Side-chain swaps in an antibody Fv against a DSBA-like thioredoxin domain-containing protein

The target is a DSBA-like thioredoxin domain-containing protein from a Clostridiaceae bacterium, possibly one domain of it: MNILEVFFDYECPYCMKGYEYLRKHLPAHPEITVVFRPCEAHPRPEDHPPHTDLAIQGYYFAKVKNNDLHAYNTRLFEAVHKDEIDVENPHVLADYVADLVDRDDYVRVLQDGTYREIQEKGNDYAYEDNDVWFLPAFRMNGETLDAVGDVGVTEEQVSDFLRKAKR

The starting Fv, with heavy (HC) and light (LC) chains each numbered sequentially: VH: EVQLVESGGGLVQPGGSLRLSCAASGFTYNYGSMHWVRQAPGKGLEWVASIGLSRGNTYYADSVKGRFTISADTSKNTAYLQMNSLRAEDTAVYYCAREEVLYNMPVPAMGYWGQGTLVTVSS VL: DIQMTQSPSSLSASVGDRVTITCRASQSRRRGLAWYQQKPGKAPKLLIYSAKFLQSGVPSRFSGSRSGTDFTLTISSLQPEDFATYYCQQAKSGRWTFGQGTKVEIK

Structure prediction before any mutation:
């Protein structure tokens, strides 16, 4: 059994590229189970907007509701980097993903902070517990692939890492 | 090359005012924070104030809150510390500092420092 | 605010000695925990960020670690140029706190 943990932030453009490489090459590896580990590269109060705490709380909502997580992640990277919407506004964010999640429940859980604790623990899981530093980061079978600062990962690095899966 | 250069230090009487400047070069002046850290003669480092370069949020040590104002002018790549109602205990070398800002690294640590400017508050 | 207790306040050691400096933080988070070196008359220099990662250009004899709320800076083999004062630092909620400093003197 191959569990691939993928650490990323929607705000990080290098994570967007790494995610694109992952989606491209993952179909060749049906033996891999992906676990997404969203975490903030620049949590509040760091002065590096936009902050993605709400987007990540929305990820956990989508996961609990068994929505399409690949579609959600793709949409949120587009929200930040393509359409540059206000991802810090629950209503703006919910309208942008309304075809992927129940809009009204999505707004409610963001306003109520239903997933705030698990979102904050995701930062600790990455940075305190698992020696993640530069995003994106990948973990599988005790192997590690970490990005380079303001460079990210290459497609070859991601493809090679996936090939480390046990068949 | 990243450089930070402080200026504006000098001798001032108690109750007086000074404005310090920190001119920055060698990086994009639009994310992260600029900081002022002071060191009294023979003493340790004390954080004074910070300002975020994108959203402009400010933070102050309790010892200076209400007397000092940090600001930034991004068009000039310069941060300022306006110091009012100065006291003898404000005598120190004042450093400006900045964290390294990367999209994919959460580093709240001061990677870049200026040379410091001396402020002396004395009668 | 985070409270920092740094120990020892000073130490004397010989070239080649292993030196250990400890910083106890009120919280166990390694994010925002950094170590600095300051030589007389100079600005501080960042050595270690996030408790264990070396800043570019810092010799590999420097290392950092964490055990609970205790953070440690280690110099594996002290060199003459390591005579300096060392500070830990923590950041939380937009506020920054330095330890009191440890002066390392070469015998």
């Amino acid at each position: 059994m191959n569990i691939l943990e993928v650490f990323f932030d929607y705000e990080c453009p290098y994570c967007m590229k790494g995610y694109e490489y992952l989606r491209k090459h993952l179909p060749a590896h049906p033996e891999i189970t992906v676990v997404f580990r969203p975490c903030e590269a620049h949590p509040r109060p760091e002065d590096h907007p936009p902050h993605t705490d709400l987007a990540i709380q929305g990820y956990y909502f989508a996961k609990v509701k068994n929505n399409d997580l690949h579609a959600y992640n793709t949409r949120l990277f587009e929200a930040v980097h393509k359409d540059e919407i206000d991802v810090e506004n629950p209503h703006v964010l919910a309208d942008y993903v309304a075809d992927l999640v129940d809009r009204d429940d999505y707004v409610r859980v963001l306003q109520d902070g239903t997933y705030r604790e698990i979102q904050e623990k995701g930062n600790d899981y990455a940075y305190e517990d698992n020696d993640v530093w530069f995003l994106p980061a990948f973990r599988m079978n005790g192997e590690t692939l970490d990005a380079v600062g303001d460079v990210g990962v290459t497609e070859e690095q991601v493809s090679d890492f996936l090939r480390k899966a046990k068949r | 090359e990243v450089q930070l250069v402080e200026s504006g230090g000098g001798l001032v009487q108690p109750g007086g005012s000074l404005r310090l400047s920190c001119a920055a070069s060698g990086f994009t002046y639009n994310y992260g924070s600029m900081h002022w850290v002071r060191q009294a003669p023979g003493k340790g480092l004390e954080w004074v104030a910070s300002i975020g370069l994108s959203r402009g949020n400010t933070y102050y040590a309790d010892s200076v809150k209400g007397r000092f104002t940090i600001s930034a002018d991004t068009s000039k790549n310069t941060a300022y510390l306006q110091m009012n109602s100065l006291r003898a205990e404000d005598t120190a070398v004042y450093y400006c500092a900045r964290e390294e800002v990367l999209y994919n690294m959460p580093v709240p640590a001061m990677g870049y420092w200026g040379q410091g400017t001396l402020v002396t508050v004395s009668s | 605010d985070i409270q920092m207790t740094q120990s020892p306040s000073s130490l004397s050691a010989s070239v080649g000695d292993r030196v250990t400096i400890t910083c106890r933080a009120s919280q166990s988070r390694r994010r925002g925990l950094a170590w600095y070196q300051q030589k007389p008359g100079k600005a501080p220099k960042l050595l270690i960020y996030s408790a264990k990662f070396l800043q570019s250009g810092v010799p590999s004899r420097f290392s950092g670690s964490r055990s609970g709320t205790d953070f440690t800076l280690t110099i594996s083999s002290l060199q003459p140029e390591d005579f300096a004062t060392y500070y830990c630092q923590q950041a939380k909620s937009g506020r920054w706190t330095f330890g009191q400093g440890t002066k390392v003197e070469i015998k």

All structures and binding outcomes here come from computation, and none has been measured.

1. The first mutant combines HC S54N and HC R55G in CDR-H2 with LC G94R in CDR-L3. Both original HC residues hydrogen-bond through their backbones to target D47 and rest on target P49, and HC R55 forms a salt bridge with target E88. LC G94 only grazes target P45. Versus the starting design, this mutant is predicted to be a far weaker binder. It has no reliable modelled placement, so its contacts are unknown. Losing the arginine or loosening the loop with glycine could hurt, but no single swap can be blamed. The starting design remains the current lead.

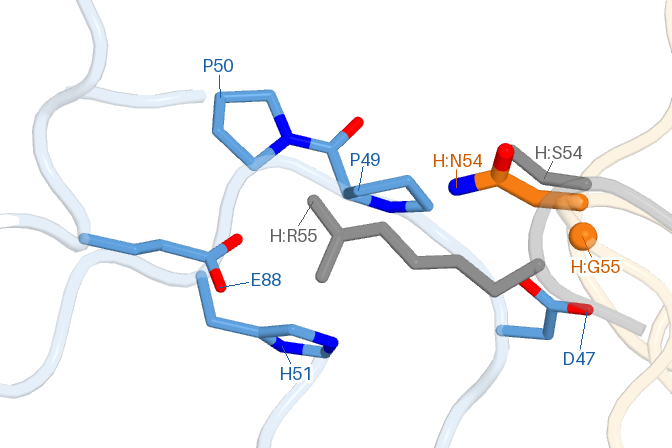
HC S54N and R55G overlaid on the earlier pose near target D47, P49 and E88, with old side chains gray, new ones orange and target residues blue. Throughout, dashed lines are the polar contacts of just the one model drawn; some don't hold up in repeat predictions, and the text doesn't count them.

2. HC L53Y changes a CDR-H2 residue whose only contact is a hydrogen bond from its backbone to target D47. The predicted outcome is a loss of affinity. Tyrosine keeps that bond and adds nothing, while the salt bridge between LC K52 and target D131 disappears elsewhere. The ring may be awkward to accommodate, though the local contacts don't explain the loss. Leucine stays.

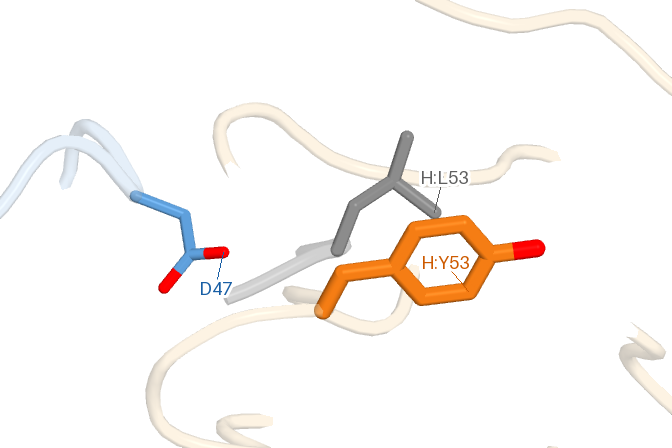
HC L53Y beside target D47.

3. HC P108G replaces a CDR-H3 proline that has no consistent contact with the target. Modelled binding with this swap worsens sharply. Glycine makes no lasting contact either. HC G32 and S54 gain hydrogen bonds to target D47, while LC R30 loses one to target E128. Proline restricts the backbone and glycine frees it, so the likely cost is a less well organized CDR-H3. The swap is dropped.

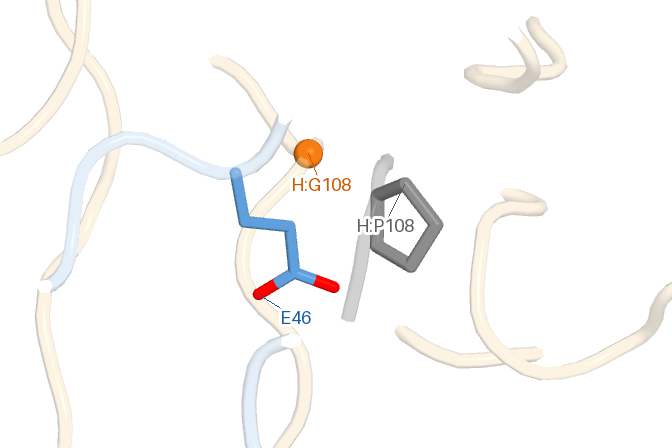
HC P108G with target E46.

4. Next come HC Y103E in CDR-H3, LC R29K in CDR-L1 and LC A51L in CDR-L2. HC Y103 lies against target P13, Y14 and H48, with its backbone bonded to target H42 and D150. LC R29 pairs with target D124 and touches E128, while LC A51 has no regular partner. Versus the current lead, this mutant is predicted to be the stronger binder, and all three swaps carry forward. HC E103 keeps the backbone bonds and the contact with target Y14, and adds a hydrogen bond to target H48, despite sitting near the like charge of target E11. LC K29 does what the arginine did, and LC L51 reaches target W133. LC S50 loses that tryptophan, and LC K52 loses its salt bridge. Either the new polar bond or leucine covering the indole ring could explain the gain, but this mutant cannot separate them.

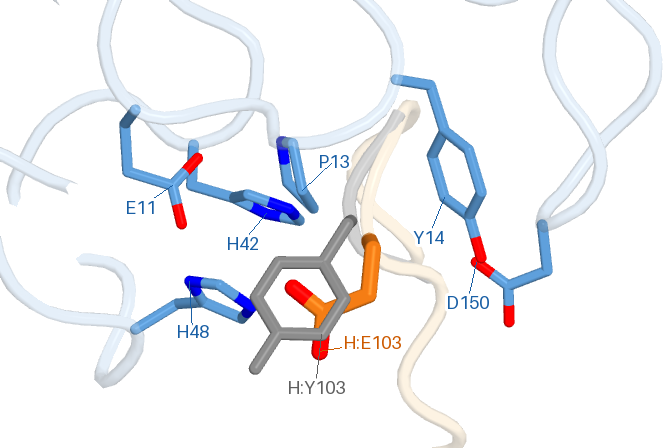
HC Y103E among target E11, P13, Y14, H42, H48 and D150.

5. This mutant carries HC N104T and HC M105Q in CDR-H3, plus LC R30K in CDR-L1. HC N104 nestles among target Y14, F134, L135 and G149, hydrogen-bonding to the target backbone at L135, V148 and D150. HC M105 leans on target W133 and F134, and LC R30 contacts target E128 and W133 and pairs with D131. The predicted outcome is a large loss of affinity. HC T104 bonds to target D150 but no longer to L135 or V148, HC Q105 hardly reaches the target, and LC K30 keeps the salt bridge. The CDR-H3 swaps look the likelier cause, although neither is isolated here. The current lead is unchanged.

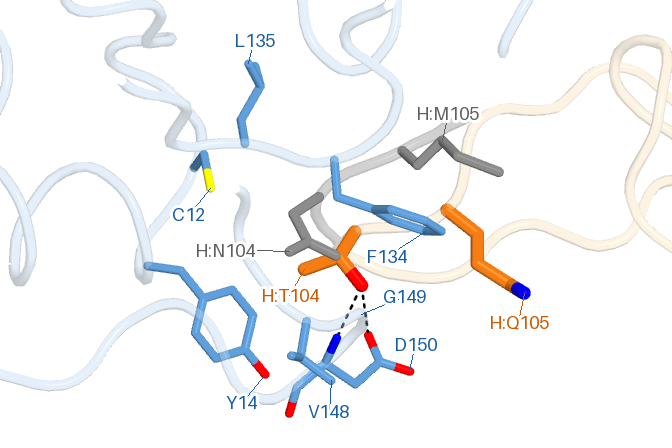
HC N104T and M105Q near target Y14, F134, L135, V148 and D150.

6. LC F53V shrinks a CDR-L2 residue that lies against target W133 and F134. Predicted binding with valine worsens. It still touches target W133 but falls short of F134, and a new contact between HC P106 and target Y127 does not make up the difference. This aromatic patch seems to favor a side chain large enough to span both rings, so phenylalanine stays.

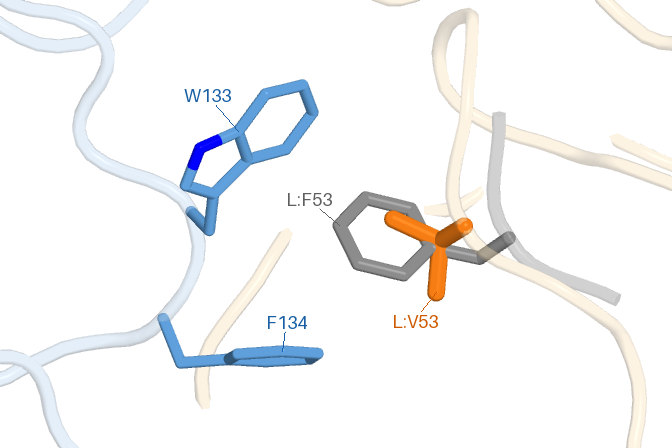
LC F53V beside target W133 and F134.

7. LC S93R puts a long, positive side chain at a CDR-L3 position that just brushes target P45. Against the current lead, this mutant is expected to be the weaker binder. Arginine also just brushes that proline and finds no acidic partner. Elsewhere, hydrogen bonds shift and HC E99 comes close to the like-charged target E46. The contacts give no clear cause, and the swap is left behind.

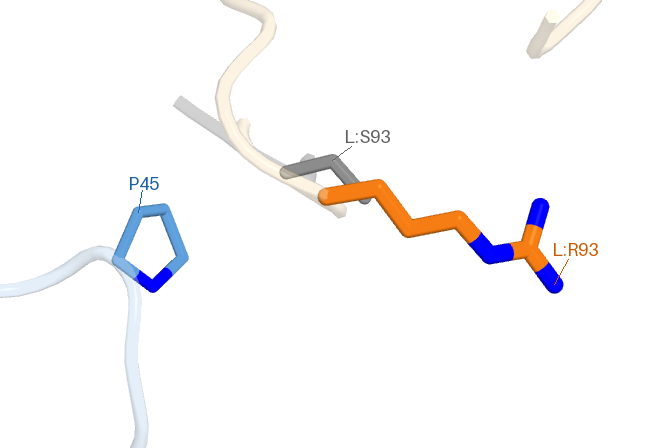
LC S93R beside target P45.

8. HC G52V and HC S54Q in CDR-H2 arrive with HC V101F in CDR-H3. HC G52 lightly touches target D47, HC S54 bonds to that aspartate through its backbone and rests on target P49, and HC V101 skims target H48 and D150. The prediction is a large drop in affinity. No dependable bound arrangement emerges, so there are no new contacts to read. All three swaps add bulk close to the target, which makes crowding a reasonable guess. None is kept.

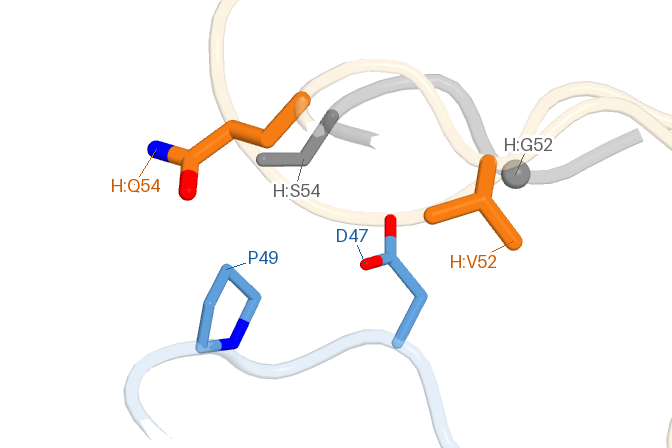
HC S54Q and G52V near target D47 and P49.

9. HC Y31G removes a CDR-H1 ring that sits against target H48. Computed binding with glycine holds about level. The glycine makes only glancing contact with target D47, and HC G32 loses a hydrogen bond to that residue. Meanwhile HC R55 settles against target D47 and HC E103 against target P13. Either the ring contributes little or these adjustments compensate. The current lead keeps its tyrosine.

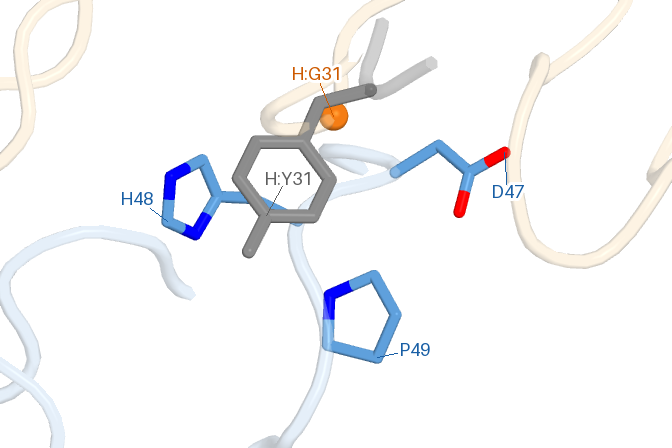
HC Y31G near target D47, H48 and P49.

10. Here HC R55Y and LC R30S join the reversion HC E103Y. In the current lead, HC R55 contacts target D47 and P49 and pairs with E88, LC R30 contacts target E128 and W133 and pairs with D131, and the HC E103 side chain bonds to target H48. Versus the current lead, this mutant is predicted to bind about equally well. HC Y55 spreads over target D47, P49, H51 and E88, replacing the salt bridge with a hydrogen bond. HC Y103 recovers its original packing, and LC S30 loses steady contact. Gains and losses may cancel, but the result hints that glutamate at HC 103 is not essential. The swaps are not adopted.

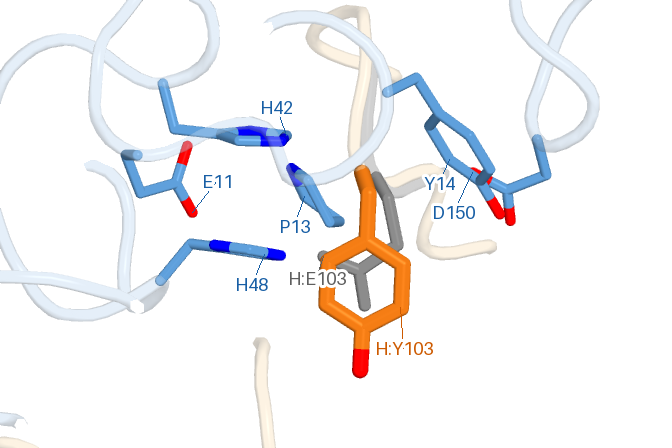
HC E103Y among target E11, P13, Y14, H42, H48 and D150.

11. HC R55Y returns, now with LC K29R and LC R31Y in CDR-L1. HC R55 pairs with target E88, LC K29 pairs with target D124 and touches E128, and LC R31 bonds to target Y127 while lying against it and W133. The predicted outcome is essentially no change in affinity. HC Y55 repeats its broad packing, LC R29 keeps the salt bridge, and LC Y31 retains only the packing against target Y127. These sites appear tolerant, with either basic residue serving at LC 29. That points tentatively to LC A51L as a source of the gain in mutant 4, though it has not been tested alone. The current lead stands.

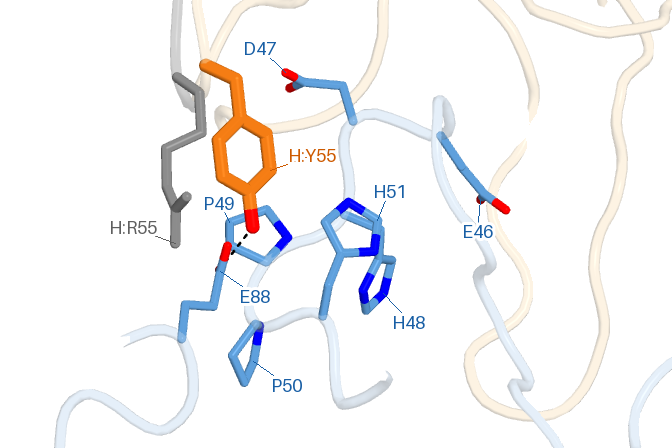
HC R55Y near target D47, P49, H51 and E88.

12. This mutant combines HC E103D, HC N104L and LC R30K. HC E103 hydrogen-bonds to target H42, H48 and D150, HC N104 bonds to the target backbone at L135, V148 and D150, and LC R30 pairs with target D131. Predicted binding with these swaps worsens greatly, and the modelled complex is too uncertain to supply contacts. Leucine cannot make the amide's hydrogen bonds, and aspartate may be too short to reach target H48. Either could contribute, and all three swaps are discarded.

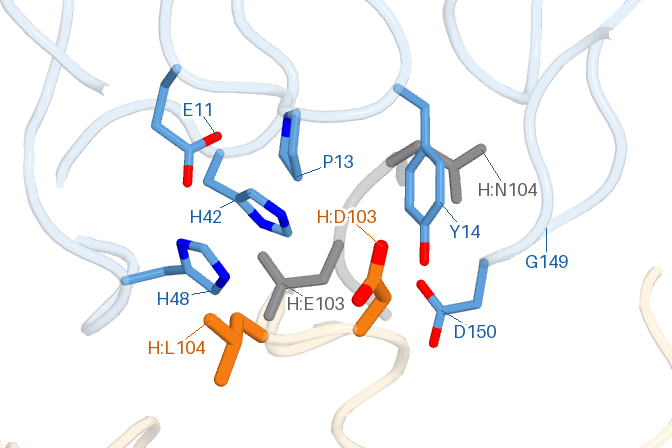
HC N104L and E103D overlaid on the earlier pose near target Y14, H42, H48, G149 and D150.

13. HC M105A trims the CDR-H3 methionine that lies on target W133 and F134. Versus the current lead, the alanine mutant is predicted to be the stronger binder, and it takes over as the current lead. Alanine still touches target F134. HC L102 now reaches that ring too, and HC P106 gains target P43 and Y127. In exchange, HC N104 loses contact with target F134 and framework residue LC R66 loses its salt bridge to target E128. A small nonpolar side chain probably lets the surrounding loop seat more closely.

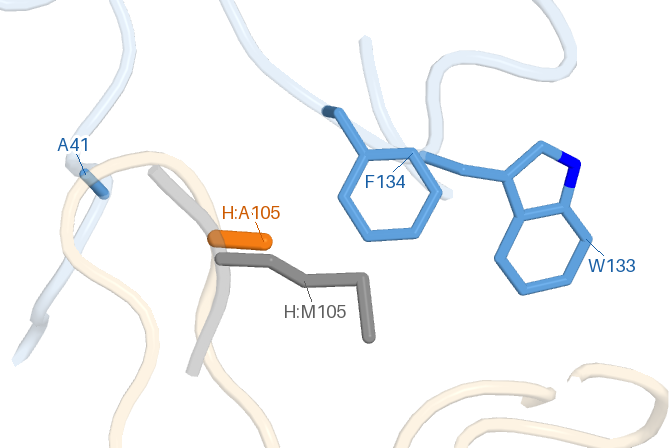
HC M105A near target A41, W133 and F134.

14. LC R30S is now tried alone. The arginine forms a salt bridge with target D131, bonds to the backbone of target Y127 and touches W133. The prediction is no real change in affinity. Serine has no persistent contact, and nothing is gained elsewhere. The salt bridge may be worth little overall, as often happens when charged groups must shed water to pair. The current lead retains arginine.

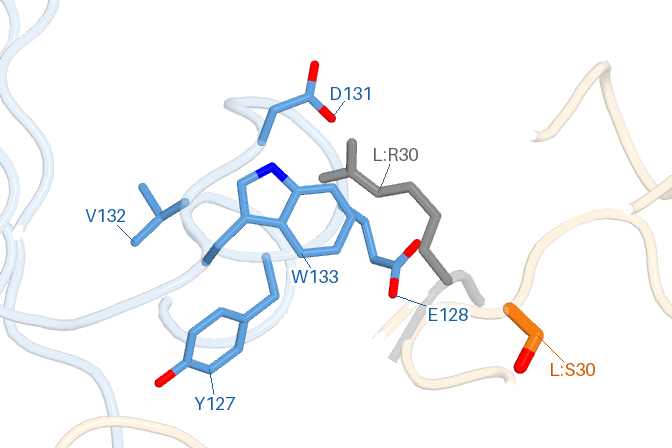
LC R30S near target Y127, E128, D131 and W133.

15. LC R31Y also gets a solo test. This arginine lies along target Y127 and W133 and bonds to the target backbone at V132 and W133. Modelled binding with tyrosine holds. The ring keeps only the contact with target Y127, while HC Y59 picks up target P45 and LC R66 regains its salt bridge to target E128. The arginine's hydrogen bonds seem replaceable, but the swap brings no advantage and is not carried forward.

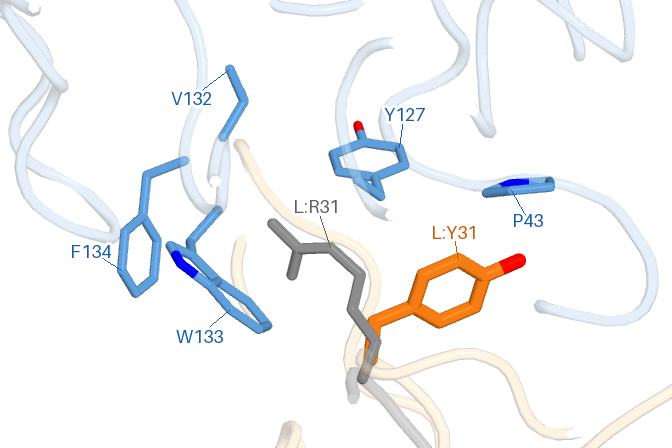
LC R31Y near target Y127, V132 and W133.

16. HC A105P replaces the CDR-H3 alanine resting on target F134. The predicted outcome is a loss of affinity. Proline only skims target W133 and F134. HC L102 loses its packing against target F134 and D150, although HC N104 regains contact with the phenylalanine. Small size is evidently not enough, and proline's constrained backbone probably disturbs the fit that alanine allows. Alanine stays.

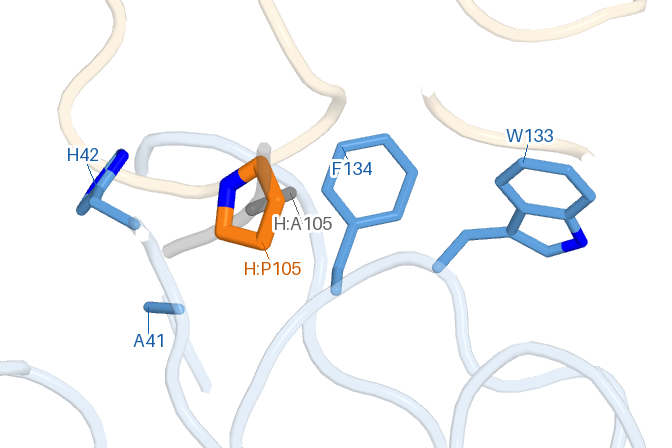
HC A105P near target A41, H42, W133 and F134.

17. HC N104I changes only the CDR-H3 asparagine, which sits among target Y14, L135 and G149 with its amide bonded to the target backbone at L135, V148 and D150. Predicted binding with isoleucine worsens sharply. It packs into much the same site and keeps the main-chain bond with target L135, but the side-chain hydrogen bonds vanish. HC L102 and E103 also lose contacts with target D150. The site seems to need an amide to satisfy its backbone groups, which fits the large predicted losses in the mutants carrying threonine or leucine here. Asparagine stays.

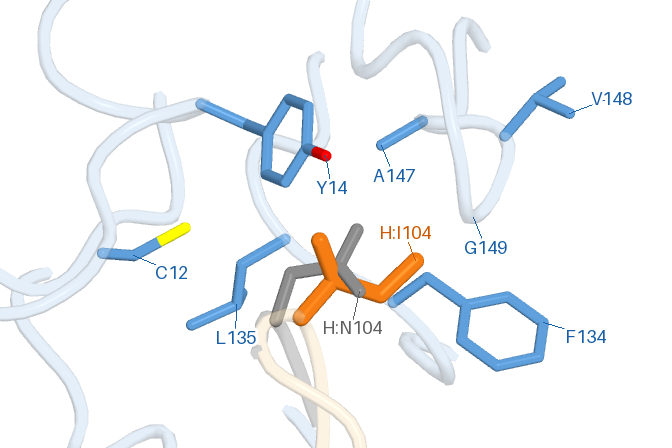
HC N104I among target Y14, F134, L135, V148 and G149.

The best design overall is mutant 13, which carries HC Y103E, HC M105A, LC R29K and LC A51L. It is predicted to bind far better than the start, and its interface is modelled with confidence.

Its sequence is: VH: EVQLVESGGGLVQPGGSLRLSCAASGFTYNYGSMHWVRQAPGKGLEWVASIGLSRGNTYYADSVKGRFTISADTSKNTAYLQMNSLRAEDTAVYYCAREEVLENAPVPAMGYWGQGTLVTVSS VL: DIQMTQSPSSLSASVGDRVTITCRASQSKRRGLAWYQQKPGKAPKLLIYSLKFLQSGVPSRFSGSRSGTDFTLTISSLQPEDFATYYCQQAKSGRWTFGQGTKVEIK

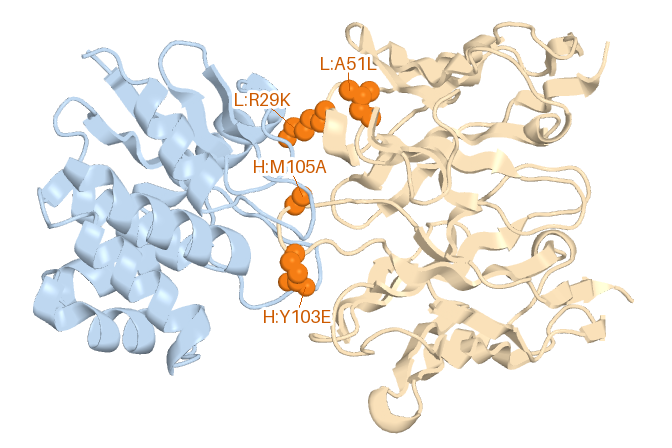
The whole final complex, with the target pale blue, the binder pale orange and the side chains that differ from the start as orange spheres.

The predictions favor an interface built around CDR-H3. The clearest preference is asparagine at HC 104, bonded to the target backbone at L135, V148 and D150. Alanine suits HC 105 better than methionine or proline, apparently by letting HC L102 and P106 settle onto the target. HC 103 bonds through its backbone to target H42 and D150 and seems to accept glutamate or tyrosine. Proline is favored over glycine at HC 108, probably for loop shape.

Around target W133 and F134, the predictions favor hydrophobic cover from phenylalanine at LC 53 and, less certainly, leucine at LC 51. CDR-L1 is more forgiving: lysine or arginine at LC 29 pairs with target D124, LC 30 tolerates serine and LC 31 tolerates tyrosine. CDR-H2 holds target D47 through its backbone, with arginine or tyrosine at HC 55 reaching target E88.

The modelled results argue against replacing the HC 104 amide, loosening CDR-H3, putting proline at HC 105 or shrinking LC 53. They also discourage extra bulk at HC 52 to 54 and added arginine in CDR-L3, although only HC L53Y and LC S93R test those points in isolation.